# Design review of a nanobody against a DUF218 protein

The target was a DUF218 domain-containing protein from Paracoccaceae. The site was a largely nonpolar surface formed by two helical stretches, a short strand and nearby loops.

Target sequence: MTPYVIVLGAAVWPGGVASPTLARRASHAAALALQTGGTVITTGGLGKHPPTEAAVAAAICAGLGVPGDRILTEVLSTTTYENLANAKRLMPAGATAVIVTDYYHLPRARLTAWALGINATGSFPRGGLRQTPLHRHLRQVLREALALPVYAVRLALGRHPKD

Starting nanobody (VHH): EVQLVESGGGLVQPGGSLRLSCAASGFTIEYAFMSWVRQAPGKGLEWIGRIFFDSPPLYNPSLQSLVTISRDNSKNTLYLQMNSLRAEDTATYYCARYLVYKGGFDYWGQGTTVTVSS

Folding the sequences together gives this model.
Amino acid sequence: MTPYVIVLGAAVWPGGVASPTLARRASHAAALALQTGGTVITTGGLGKHPPTEAAVAAAICAGLGVPGDRILTEVLSTTTYENLANAKRLMPAGATAVIVTDYYHLPRARLTAWALGINATGSFPRGGLRQTPLHRHLRQVLREALALPVYAVRLALGRHPKD
Amino acid sequence: EVQLVESGGGLVQPGGSLRLSCAASGFTIEYAFMSWVRQAPGKGLEWIGRIFFDSPPLYNPSLQSLVTISRDNSKNTLYLQMNSLRAEDTATYYCARYLVYKGGFDYWGQGTTVTVSS
Repeated sequence: MTPYVIVLGAAVWPGGVASPTLARRASHAAALALQTGGTVITTGGLGKHPPTEAAVAAAICAGLGVPGDRILTEVLSTTTYENLANAKRLMPAGATAVIVTDYYHLPRARLTAWALGINATGSFPRGGLRQTPLHRHLRQVLREALALPVYAVRLALGRHPKD
Repeated sequence: EVQLVESGGGLVQPGGSLRLSCAASGFTIEYAFMSWVRQAPGKGLEWIGRIFFDSPPLYNPSLQSLVTISRDNSKNTLYLQMNSLRAEDTATYYCARYLVYKGGFDYWGQGTTVTVSS
């Protein structure tokens, strides 16, 4: 069975323009879906600027050639937990997935998928990594390393973690 | 403020080559769908191709052997290389940002005119 590709949302800038993070994630998800024949699930609701993150990501995937019948959108989620829980509802029972997000976020995303019973691997876009200053890499890694134990405790307690 | 400024147009002899530039400001062109579009005198708009992030450029099939789209991210500048130019390539050439969510171009440059003539 071909895996679903779940792309986690990121900021939409004014005028409906994808942030670089969202553009990288959506582009990577589109490439995976085109290679495998898989269905993309775009996730993420309304942030500071319309439209929803999922809608912008879906438009990018379509613009890169993913057929419309292989793109599903989930537009209500605002957290990592909600992204994955809502994406799971769009998948048939027993389906596998690849979660697309940035490398530093994958541990928390995969932990959340595991807690939700989603059979998932992770994948991250590699574009722009060399151009990103080291201090930004370290900041993101440290932020996620500090957040991960808190997220794990909340998941173990049955609470819906906030990002 | 988003601005797109084309340059590099002019008079060129048949068989010649020309490289057009489009300097962008107010946004980062790497993460936008950027296109070249041309309009010959008295004709409609003809889409040439587009470039986005790390995806290969996509071209109008009727033009793909004649043109190459590239980008210099450090200069936030889009390029159109045209080779073996013919009289029918005489047109005003525009760069434009395509907003995939709305399915249209939201910003256009003023254009640069290319004339292919003896």

All structures and effects on binding were predicted by computation, and none was measured. Residues are numbered sequentially along each chain, without an antibody numbering scheme.

In the starting binder's CDR1, Tyr31 lay against target Pro20 and Ala23, and Phe33 covered target Ile60, Gly63 and Leu64. In CDR2, Phe52 bridged target Ala23, Ile60 and Leu64, while Phe53 met target Arg24, Ser27 and Gly127. Binder Arg50 hydrogen-bonded to the backbone of target Gly63, and binder Asp54 to target Ser27. In CDR3, Val100 rested on target Ala59 and Ile60, and Tyr101 on target Pro51. Each round mutated the working design, the best so far, and was compared with it. Only improvements were carried forward.

Round 1. F52Y/S55A/V100G was predicted to bind more weakly. Binder Tyr52 lost target Ala23, Ala55 only grazed target Leu64, and Gly100 gave up most of valine's packing. The pose shifted, gaining contacts with target Trp13 and Val17 but losing target Pro51 and the hydrogen bond to target Ser27. No single mutation could be blamed.

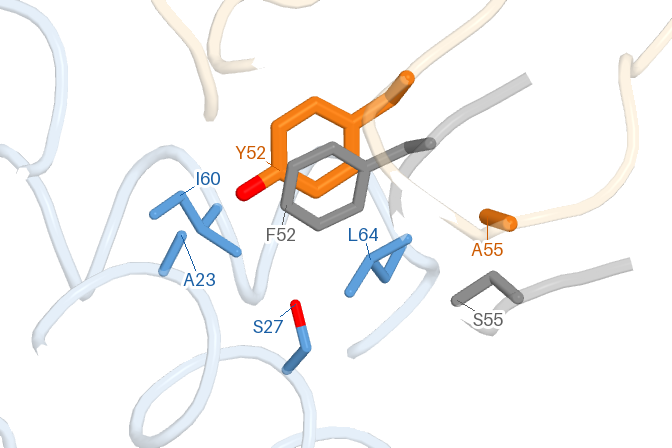
F52Y/S55A near target Ala23, Ser27, Ile60 and Leu64, with old side chains gray, new ones orange and target residues blue. Throughout, dashed lines are the polar contacts of just the one model drawn; the discussion ignores those that don't recur across predictions.

Round 2. F52Y/V100Y lowered predicted affinity. Binder Tyr52 kept target Ile60 and Leu64 but lost Ala23, and binder Tyr100 traded target Ile60 for Gly63. Either the added hydroxyl at 52 or the bulk at 100 may have fitted this nonpolar patch poorly.

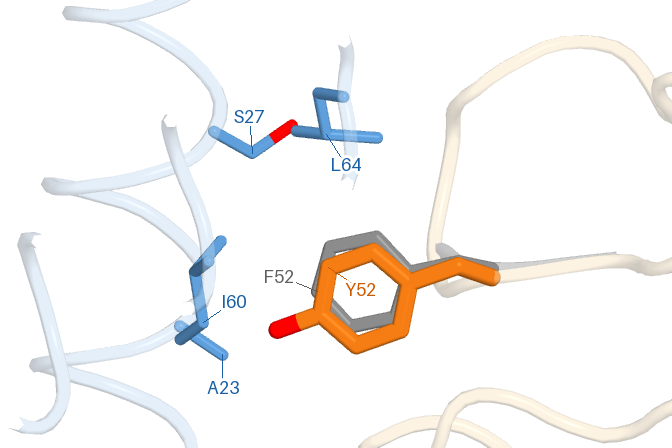
F52Y beside target Ala23, Ser27, Ile60 and Leu64.

Round 3. F33Q was expected to be a far weaker binder. The binder's ring had covered target Ile60, Gly63 and Leu64, and with glutamine no reliable complex emerged. A flexible, polar amide was probably a poor substitute for a flat hydrophobic face.

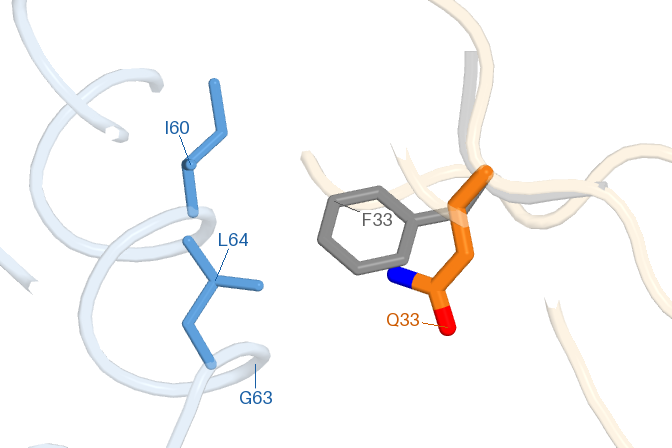
F33Q laid onto the earlier pose, with target Ile60, Gly63 and Leu64.

Round 4. Y31D/F52I/R97Y was expected to hurt greatly. It removed binder rings that had met both target helices and replaced Arg97, which had only brushed target Val17. The variant could not be placed with confidence, so lost aromatic packing was only a plausible cause.

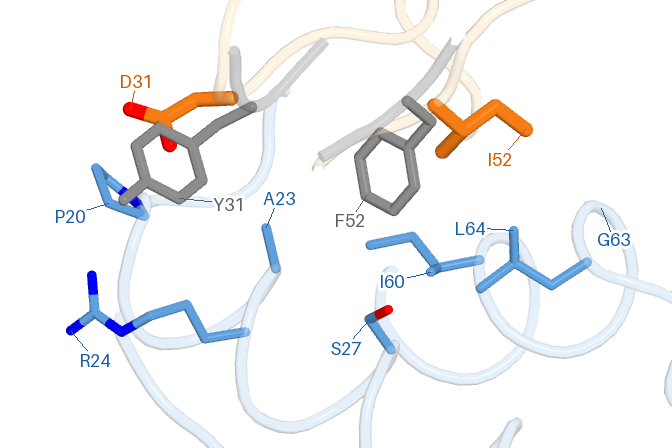
Y31D/F52I laid onto the earlier pose, with target Pro20, Ala23, Ile60 and Leu64.

Round 5. With D54H/Y101K, predicted affinity was much lower. Binder Asp54 had hydrogen-bonded to target Ser27, and Tyr101 had lain against target Pro51. Both interactions may have suffered, but the new pose was too uncertain to tell.

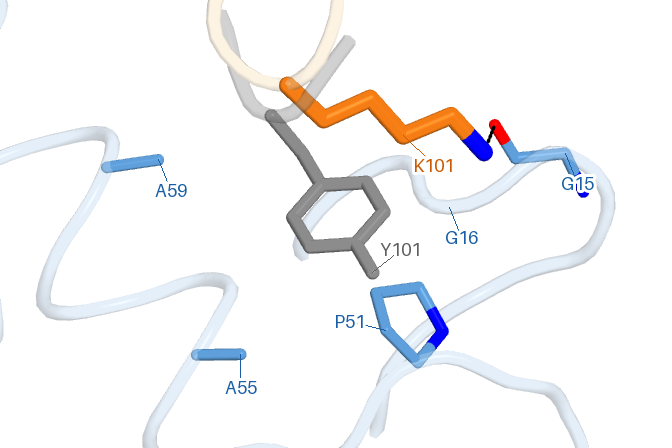
Y101K near target Gly15, Gly16, Pro51 and Ala59.

Round 6. S55A was predicted to bind more tightly and entered the working design. The binder's serine had lightly touched target Ser27 and Leu64, whereas alanine grazed only Leu64. Shedding a hydroxyl beside a leucine may have been favorable, though such faint contacts explained little.

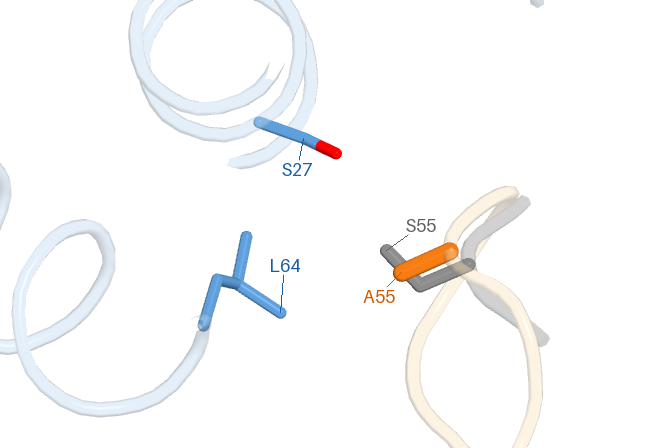
S55A beside target Ser27 and Leu64.

Round 7. F33Y/D54Q/L99Q was predicted to bind far more weakly. It added polarity at binder 33, over target Ile60 and Leu64, and at binder 99, against target Val17. It also changed the hydrogen-bond partner of target Ser27. No dependable pose resulted, and the effects could not be separated.

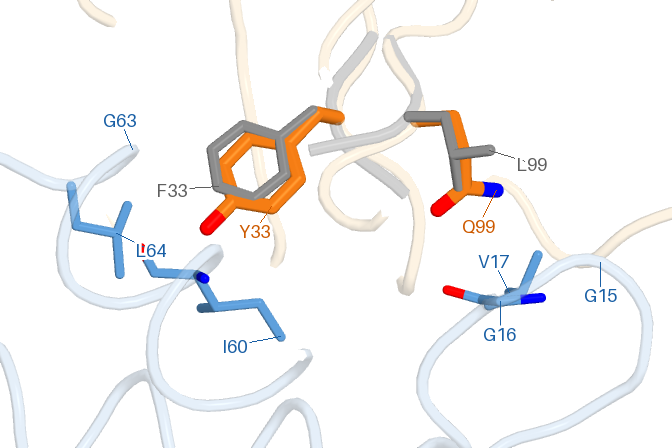
F33Y/L99Q laid onto the earlier pose, with target Val17, Ile60, Gly63 and Leu64.

Round 8. L99D was expected to hurt. Binder Leu99 had leaned on target Val17, while aspartate made no lasting contact, and binder Phe52 also slipped off target Ala23. A short, charged side chain presumably could not replace leucine's hydrophobic contact.

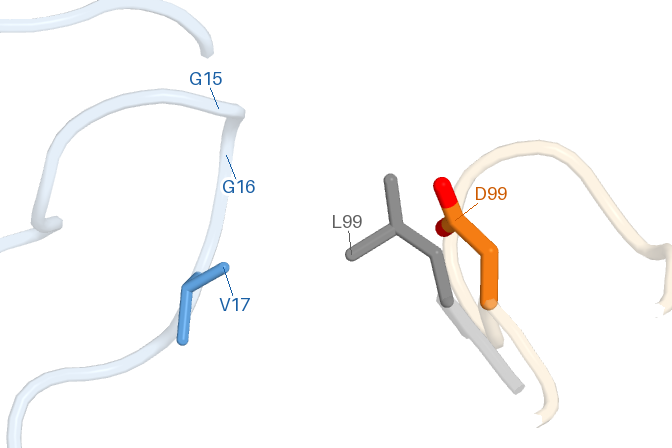
L99D near target Gly15, Gly16 and Val17.

Round 9. Y31F/F53Y raised predicted affinity, and both mutations joined S55A in the working design. Binder Phe31 kept target Pro20 and Ala23 and added Arg24. Binder Tyr53 still met target Arg24 and Ser27, polar neighbors that may suit a hydroxyl. Neither mutation was tested alone. Binder Phe52 lost target Ala23 here too, suggesting that this contact was dispensable.

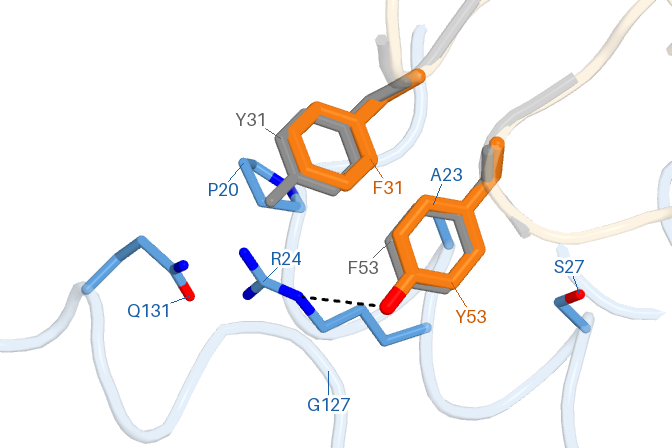
Y31F/F53Y with target Pro20, Ala23, Arg24 and Ser27.

Round 10. R50I/F52Y was expected to be a much weaker binder. Isoleucine could not supply binder Arg50's side-chain hydrogen bond to target Gly63, and Tyr52 added a hydroxyl to the ring facing target Ile60 and Leu64. Either could have contributed, and the complex was not reliably modelled.

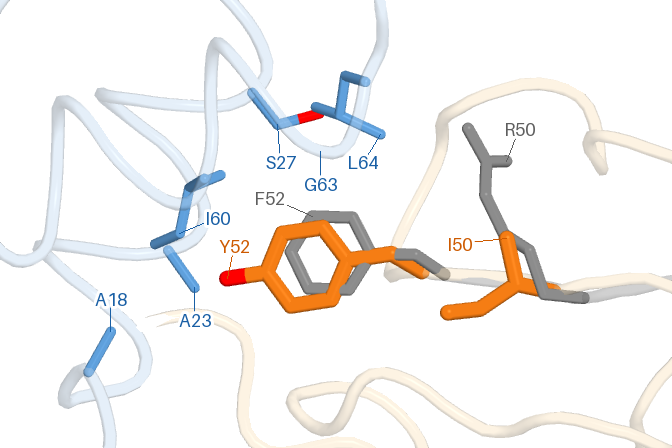
R50I/F52Y near target Ala23, Ile60, Gly63 and Leu64.

Round 11. For F33S/V100L/Y101F, predicted affinity fell sharply. No trustworthy pose was found. Losing the binder's ring over target Ile60, Gly63 and Leu64 echoed round 3, although the mutations facing target Ala59 and Pro51 may have added to the cost.

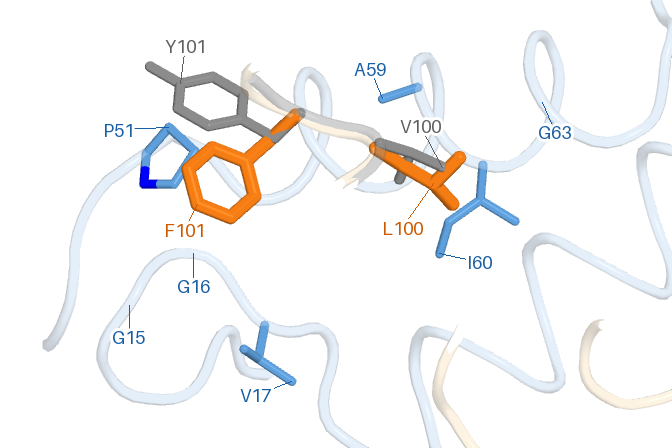
V100L/Y101F laid onto the earlier pose, with target Pro51, Ala59 and Ile60.

Round 12. F31V/Y53F/Y101F was predicted to bind more weakly. The binder's smaller Val31 no longer reached target Arg24, Phe53 exchanged target Ser27 for Ala23, and Phe101 stayed on target Pro51. Replacing both residues gained in round 9 was a plausible cause, but a role for the Tyr101 hydroxyl was not excluded.

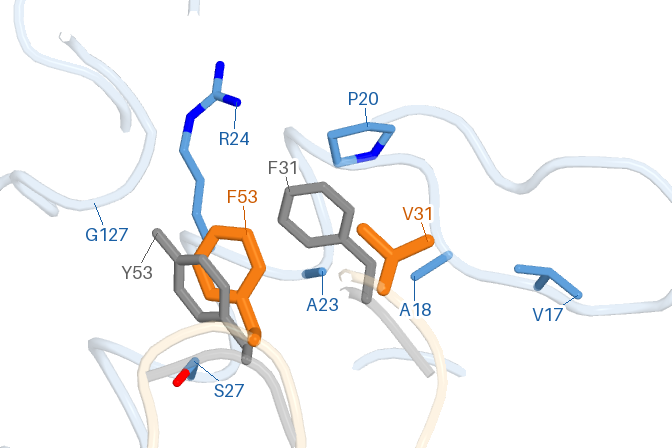
F31V/Y53F with target Pro20, Ala23, Arg24 and Ser27.

Round 13. Y101E was expected to hurt severely. Binder Glu101 still contacted target Pro51, so contacts alone did not explain the drop. Aromatic rings stack well against proline, and glutamate probably offered less surface while being costly to withdraw from water.

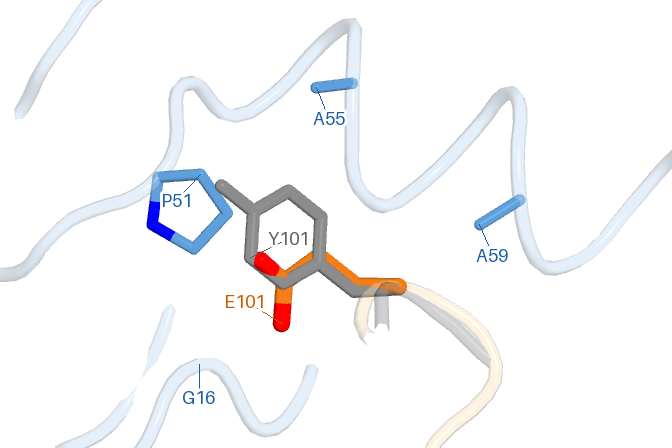
Y101E beside target Gly16, Pro51 and Ala59.

Round 14. F31P/F52Y/L99K had far lower predicted affinity. It removed the binder's ring from target Pro20, Ala23 and Arg24, reintroduced Tyr52, and put a charge where Leu99 had skimmed target Gly15, Gly16 and Val17. Proline may also have distorted CDR1, but the pose was too doubtful to interpret.

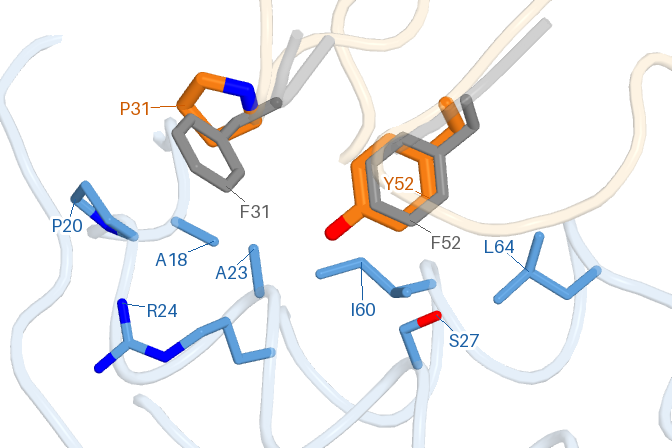
F31P/F52Y near target Pro20, Ala23, Arg24, Ile60 and Leu64.

Round 15. V100F was expected to be a weaker binder. Like tyrosine in round 2, binder Phe100 kept target Ala59 but met Gly63 instead of Ile60. A large ring apparently could not settle where valine had.

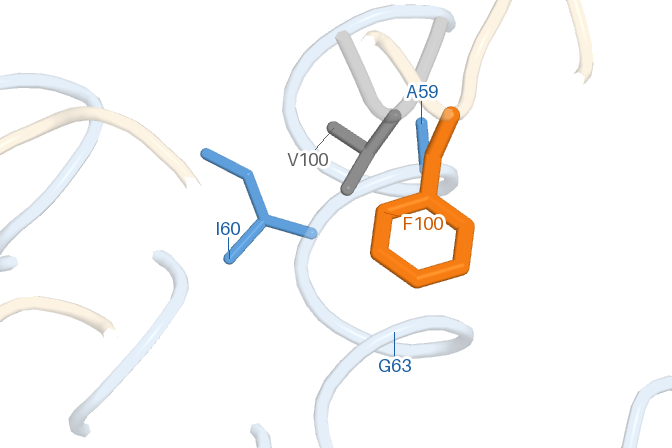
V100F with target Ala59, Ile60 and Gly63.

Round 16. F31Q/A55I was predicted to bind much more weakly. The variant had no convincing placement. Glutamine may have forfeited binder Phe31's packing against target Pro20, Ala23 and Arg24, and isoleucine may have crowded target Leu64.

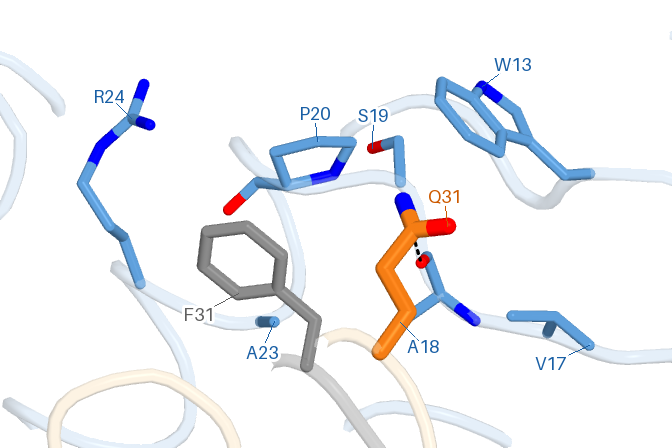
F31Q near target Pro20, Ala23 and Arg24.

Round 17. T28D/Y98F/V100P was expected to help, and all three mutations were kept. Binder positions 28 and 98 made no persistent target contact before or after, while Pro100 retained target Ala59 and lost Ile60. The contacts did not explain the gain. Proline may have stiffened CDR3 in a useful shape, but no variant isolated it.

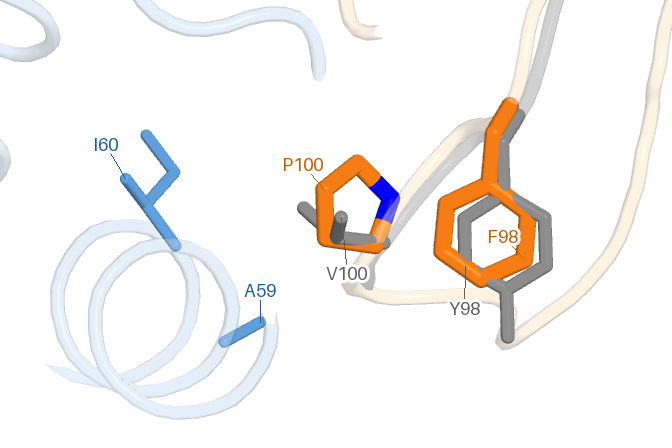
Y98F/V100P with target Ala59 and Ile60.

The best design overall carried T28D/Y31F/F53Y/S55A/Y98F/V100P. It was predicted to bind far more tightly than the start, and its interface was modelled with confidence.

Final sequence: EVQLVESGGGLVQPGGSLRLSCAASGFDIEFAFMSWVRQAPGKGLEWIGRIFYDAPPLYNPSLQSLVTISRDNSKNTLYLQMNSLRAEDTATYYCARFLPYKGGFDYWGQGTTVTVSS

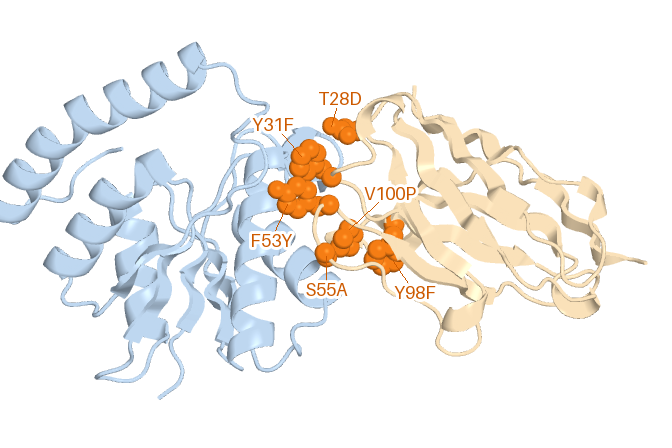
The final complex, with the target pale blue, the binder pale orange and side chains that differ from the start as orange spheres.

For this target, the predictions favored a binder with an aromatic core: Phe33 and Phe52 over target Ile60 and Leu64, Phe31 against target Pro20, Ala23 and Arg24, Tyr53 beside target Arg24 and Ser27, and Tyr101 on target Pro51. Single mutations supported Phe33 and Tyr101 most directly. Binder Arg50 and Asp54 supplied hydrogen bonds to target Gly63 and Ser27 and seemed worth keeping, though neither was changed alone. At the binder's margins, the predictions preferred alanine at 55, leucine at 99, and a compact nonpolar residue, valine or proline, at 100. They disfavored glutamine at 33, acidic residues at 99 or 101, and large rings at 100. Nonaromatic residues at 31 and tyrosine at 52 also looked best avoided, although both were tried only alongside other mutations.